The target is a tautomerase family protein from Gammaproteobacteria.

Target sequence: MPLLTFDLIEGRTEQEIKTLLDAAHRAVLRAFEVPERDRYQIVHENKAHHMVIDDTGLGLTRSRDLVVVRVYTSPRSEAQKQRFFAILQGELAEHCGLSGDDLMVSIISNQKGDWSFGRGVAQYLTGDL

Starting minibinder: VKNRYSPLEKALYELTIEAFDLADRARKKGESPEVVKFYESLGQFFARQNSAAERARQARQQQ

Every structure and every change in binding described here is a computed prediction, not a measurement.

Q: The starting binder is the first baseline. Its loop residue Y5 rests on target G90, A93 and E94, R27 in helix 1 meets target S77, and E40 in helix 2 grazes target A79. What does Y5F+R27P+E40K do?

A: It is predicted to destabilize the complex greatly, and no reliable pose emerges. Proline may disrupt helix 1, though its effect is not isolated.

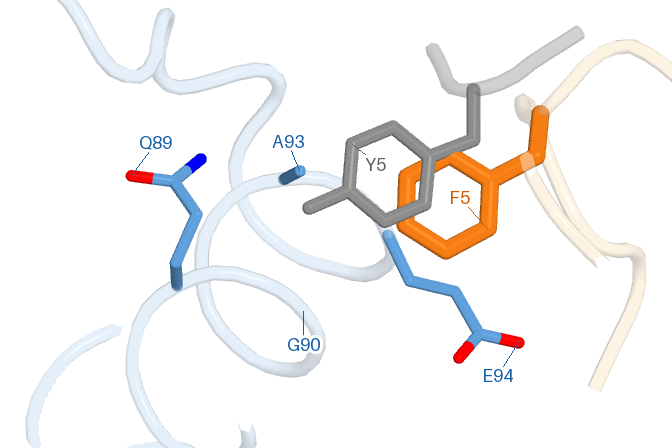
Y5F near target Q89, G90, A93 and E94, with the old side chain gray, the new one orange and target residues blue. Each close-up shows one of several predicted models, with close polar atoms joined by dashes; some don't hold up in repeat predictions, and the text doesn't count them.

Q: Binder loop residue N3 touches target G97 and S99, sharing a backbone hydrogen bond with G97. Y13 in helix 1 covers target A86, I87 and G90. How does N3H+Y5W+Y13K fare?

A: Predicted affinity falls. The binder's placement is uncertain, but charged lysine is plausibly a poor substitute for a ring on this nonpolar patch.

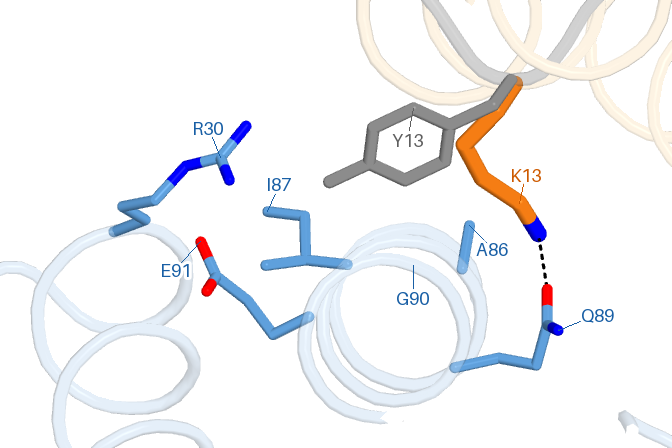
Y13K near target A86, I87 and G90.

Q: Binder F20 in helix 1 lies against target Q82 and R83, while R4 in the loop and Q58 in helix 2 skim target A93 and S99, respectively. What about R4N+F20Y+Q58R?

A: This design is expected to hurt badly. With no dependable pose, contacts cannot explain why.

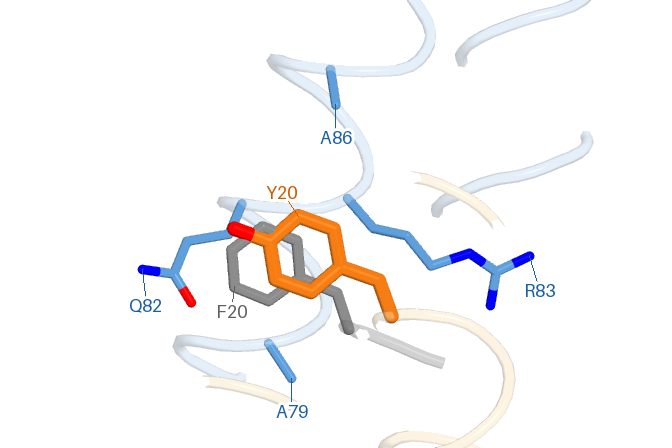
F20Y near target A79, Q82, R83 and A86.

Q: In helix 1, binder E14 forms a salt bridge with target R30, and I17 sits on target R83, A86 and I87. What follows from N3H+E14Q+I17F, which also alters the loop beside target G97?

A: Predicted affinity falls sharply, leaving no trustworthy pose. Glutamine cannot keep the salt bridge, and phenylalanine may crowd the site.

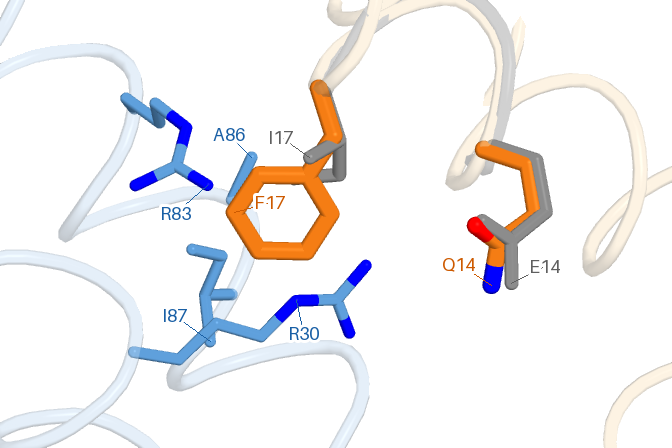
I17F+E14Q laid onto the baseline pose, near target R30, R83, A86 and I87.

Q: Binder Y5 still rests on target G90, A93 and E94, E40 hardly reaches target A79, and R55 in helix 2 has no lasting contact. What does Y5W+E40L+R55P do?

A: It is predicted to stabilize the complex and becomes the baseline. W5 covers target Q89, G90 and A93, and L40 settles on target A79. Binder Q58 gains a hydrogen bond to target D101, while binder N3 loses its backbone bond. Better nonpolar packing may explain the gain, but no single edit can claim it.

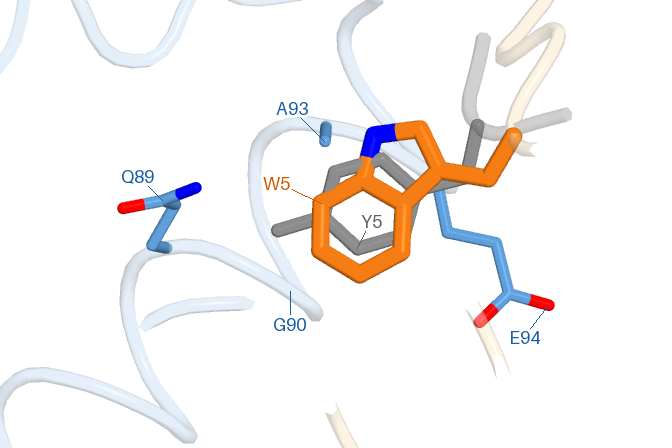
Y5W near target Q89, G90, A93 and E94.

Q: In helix 1, binder T16 grazes target A86, and D24 hydrogen-bonds to target S77 while touching A79 and Q80. Binder Q61 in helix 2 bonds to the target's G97 backbone. How does T16V+D24Y+Q61S compare?

A: It is expected to hurt. Y24 hydrogen-bonds to target E33 and keeps Q80 but leaves S77 and A79. V16 changes little, and S61 makes no stable contact. The new bond apparently fails to repay the losses.

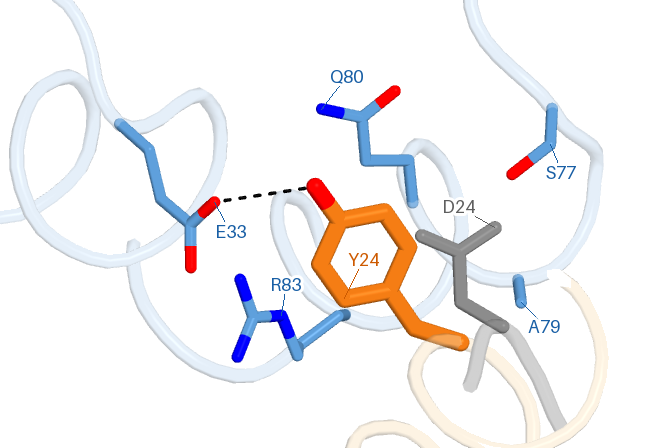
D24Y near target E33, S77, A79 and Q80.

Q: Binder F20 leans on target Q82 and R83, and its neighbour D21 just brushes that arginine. What happens with F20Q+D21Q+Q61N, which also shortens the side chain bonded to target G97?

A: A large destabilization is predicted. No pose is reliable, though losing the aromatic packing of F20 is a plausible cause.

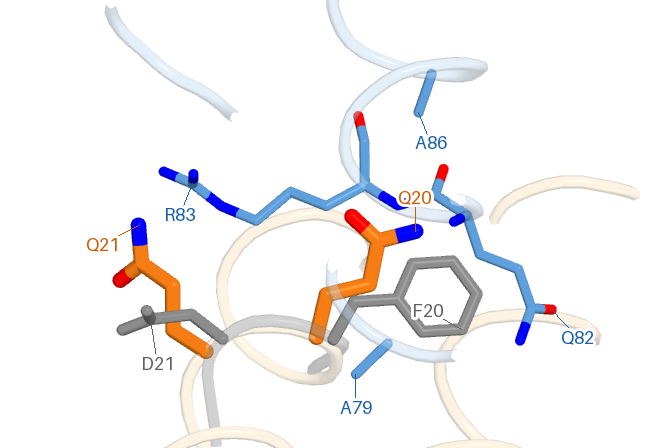
F20Q+D21Q laid onto the baseline pose, near target A79, Q82, R83 and A86.

Q: Binder I17 touches target R83 and I87, R27 meets target S77, and Q61 bonds to target G97. What does I17V+R27E+Q61E bring?

A: Predicted affinity is about unchanged, and the baseline stays. V17 keeps only target I87, and contacts with target S77 and G97 fade. Binder D21 now lies against target R83, perhaps compensating.

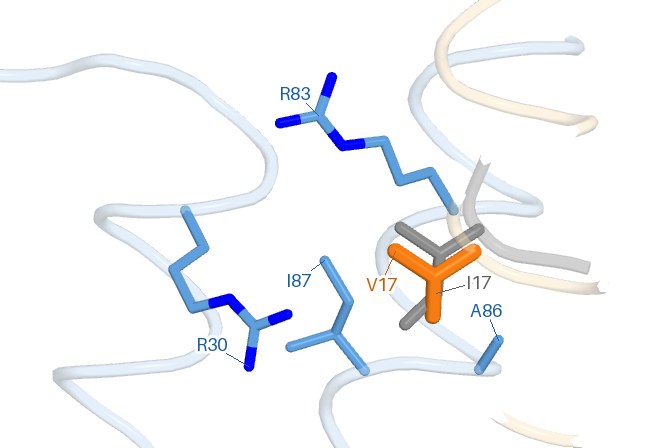
I17V near target R30, R83, A86 and I87.

Q: The binder's terminal V1 touches target C96, A23 in helix 1 skims target A79, and Q44 in helix 2 hydrogen-bonds to target Q82. How does V1M+A23V+Q44L fare?

A: Predicted affinity falls steeply. M1 moves to target E94, V23 meets target A79, and L44 touches target Q82 without the bond. Binder D24 and R27 lose packing, suggesting that the added nonpolar bulk shifts the fit.

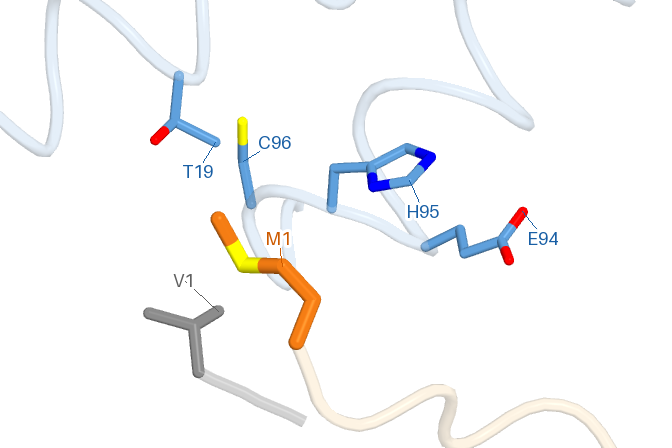
V1M, with the old binder laid onto the new pose, near target T19, E94, H95 and C96.

Q: Binder N3 now rests on target A93 and E94, I17 on target R83 and I87, and A23 lightly on target A79. What about N3E+I17G+A23Q?

A: It is predicted to destabilize the complex severely, with no convincing placement. Glycine removes a packing side chain and may loosen the helix, while E3 could repel target E94.

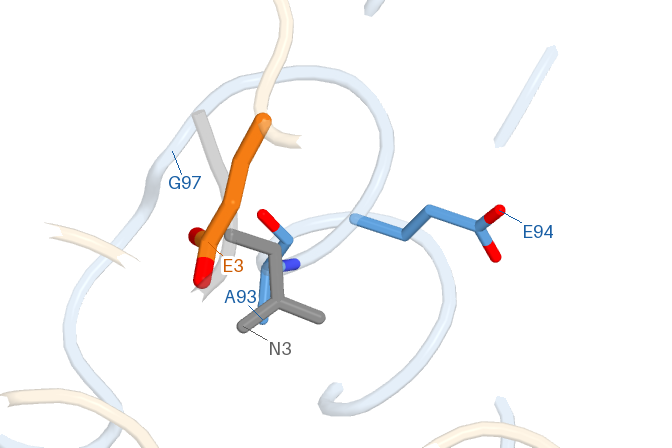
N3E near target A93, E94 and G97.

Q: Binder R4 in the loop and K10 in helix 1 have no consistent partner, while Y13 lies on target I87 and G90. What does R4Y+K10W+Y13W do?

A: Predicted affinity rises greatly, making this the baseline. W10 reaches target G90 and E94. W13 covers target A86, I87 and G90 and hydrogen-bonds to the A86 backbone, while Y4 stays unengaged. The small target glycine and alanine probably leave room for broad rings to lie close.

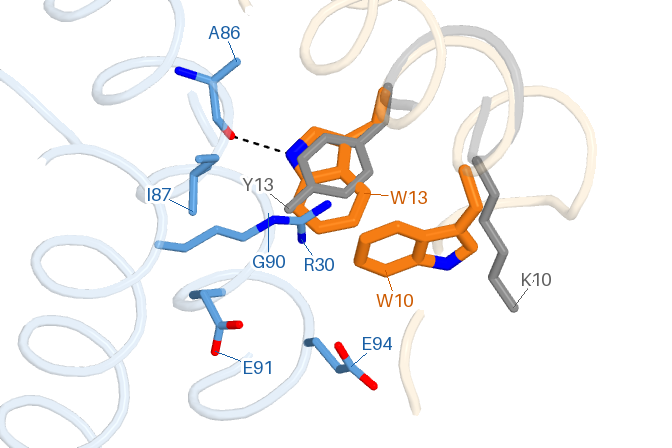
Y13W+K10W near target A86, I87, G90 and E94.

Q: Along helix 1, binder D21 grazes target R83, R27 rests on target S77, and K28 hardly reaches target E33. How does D21E+R27E+K28R compare?

A: It is expected to make little difference, so the baseline holds. Salt bridges join E21 to target R83 and R28 to target E33. They may be offset by lost packing and by E21 approaching the like charge of target E33.

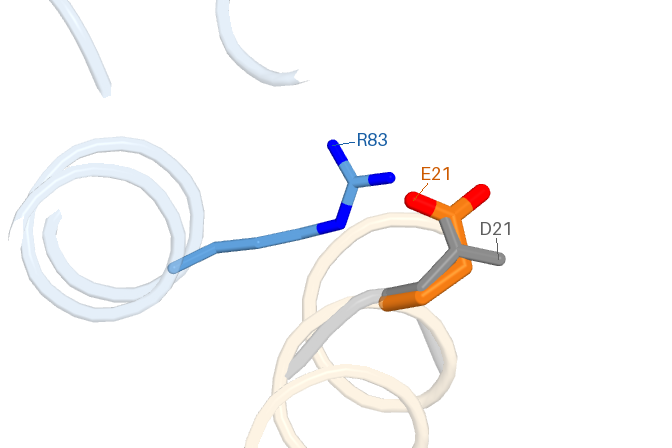
D21E beside target R83.

Q: Binder W5 covers target Q89, G90 and A93, W10 covers target G90 and E94, and I17 touches target R30, R83 and I87. What follows from W5Y+W10F+I17V?

A: Predicted affinity falls a long way. Y5 loses target Q89, F10 only brushes target E94, and V17 keeps just target I87. Since I17V appears in an earlier neutral design, the smaller rings are suspects, though unproven ones.

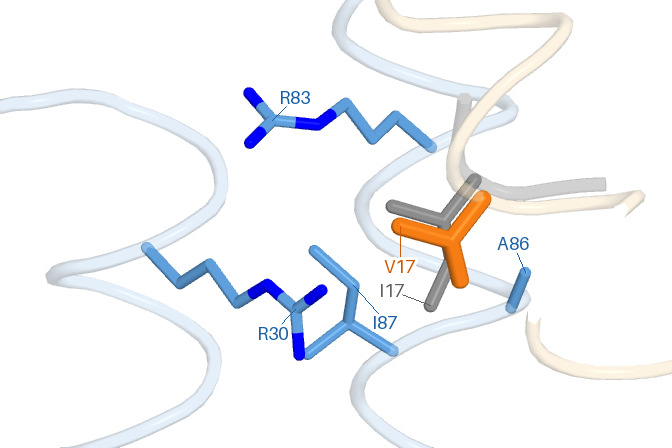
I17V near target R30, R83, A86 and I87.

Q: Binder W13 bonds to target A86 and also covers I87 and G90. D21 skims target R83, and R27 meets target S77. What does W13L+D21W+R27S do?

A: It is predicted to destabilize the complex. L13 keeps only packing with target A86, S27 disengages, and W21 rests on target R83. That added contact seemingly cannot replace the lost coverage and hydrogen bond.

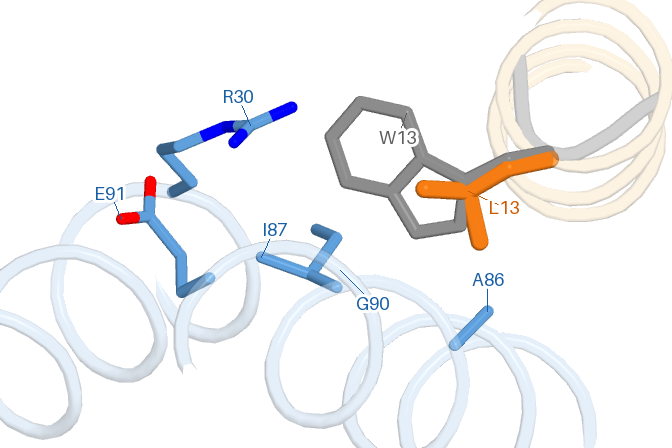
W13L near target A86, I87 and G90.

Q: Binder D24 bonds to target S77 and touches A79 and Q80, R27 also meets target S77, and K28 grazes target E33. How does D24I+R27E+K28R fare?

A: It is expected to help and becomes the baseline. I24 nestles against target A79, Q80 and R83, E27 takes over the bond to target S77, and R28 forms a salt bridge with target E33. R27E+K28R is neutral alongside D21E, so the gain plausibly depends on I24, or on avoiding E21.

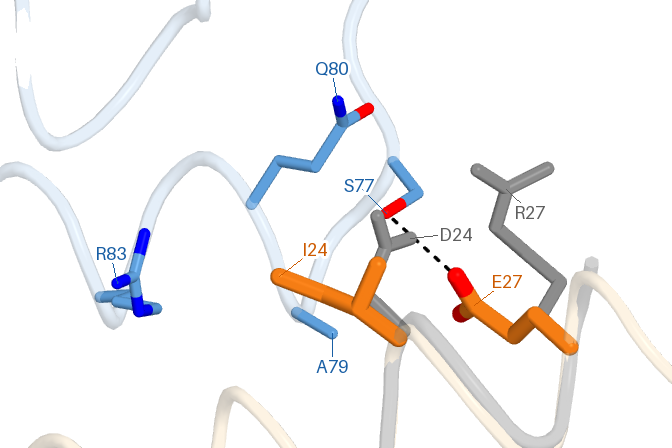
D24I+R27E near target S77, A79, Q80 and R83.

Q: Binder F20 lies on target Q82 and R83, I24 on target A79, Q80 and R83, and E54 in helix 2 hydrogen-bonds to target S99 and the G100 backbone. What about F20Y+I24Y+E54A?

A: Predicted affinity falls. Y20 adds a hydrogen bond to target Q82 and binder D21 pairs with target R83, but Y24 keeps only target Q80 and A54 loses both bonds. The losses probably outweigh the gains.

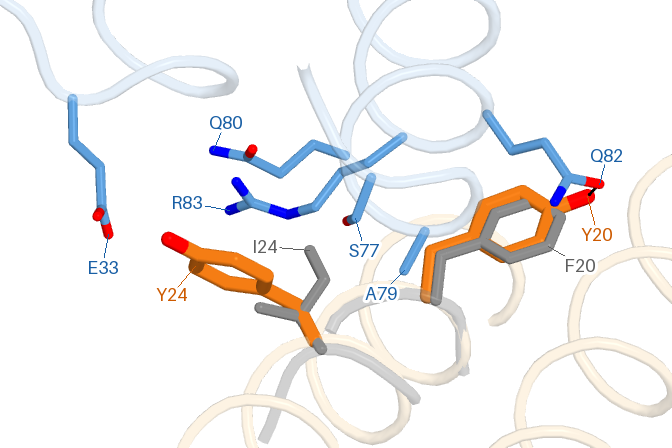
F20Y+I24Y near target A79, Q80, Q82 and R83.

The best design carries Y5W+E40L+R55P, R4Y+K10W+Y13W and D24I+R27E+K28R. Its predicted affinity is far above that of the start, and its interface is modelled with confidence.

Final sequence: VKNYWSPLEWALWELTIEAFDLAIRAERKGESPEVVKFYLSLGQFFARQNSAAEPARQARQQQ

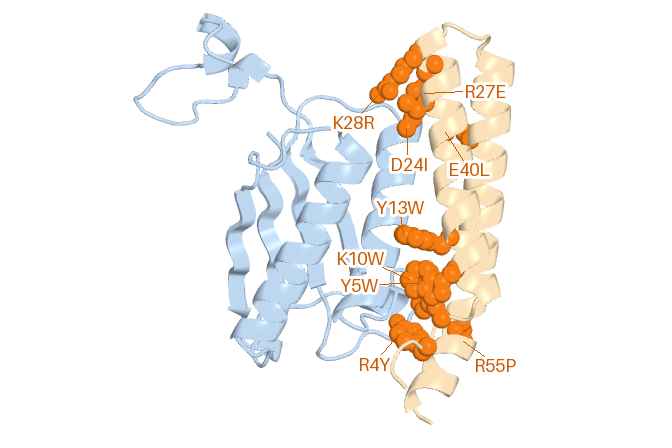
The whole final complex, with the target pale blue, the binder pale orange and side chains that differ from the start as orange spheres.

Against this target, the predictions favor tryptophans at binder positions 5, 10 and 13, covering the target helix from A86 to E94. Nonpolar binder I17, F20, I24 and L40 extend the packing over target A79, R83 and I87. Polar partners surround this core: binder E14 and R28 pair with target R30 and E33, E27 and Q44 hydrogen-bond to target S77 and Q82, and E54 and Q58 hold the target's S99 to D101 loop.

Because the edits come in groups, lessons about single positions remain inferences. The predictions disfavor designs that shrink the tryptophans, replace F20, put tyrosine at 24, add proline or glycine to helix 1, or remove the polar partners at 14, 44 and 54. Extra salt bridges bring no predicted gain when accompanied by lost packing and a nearby like charge.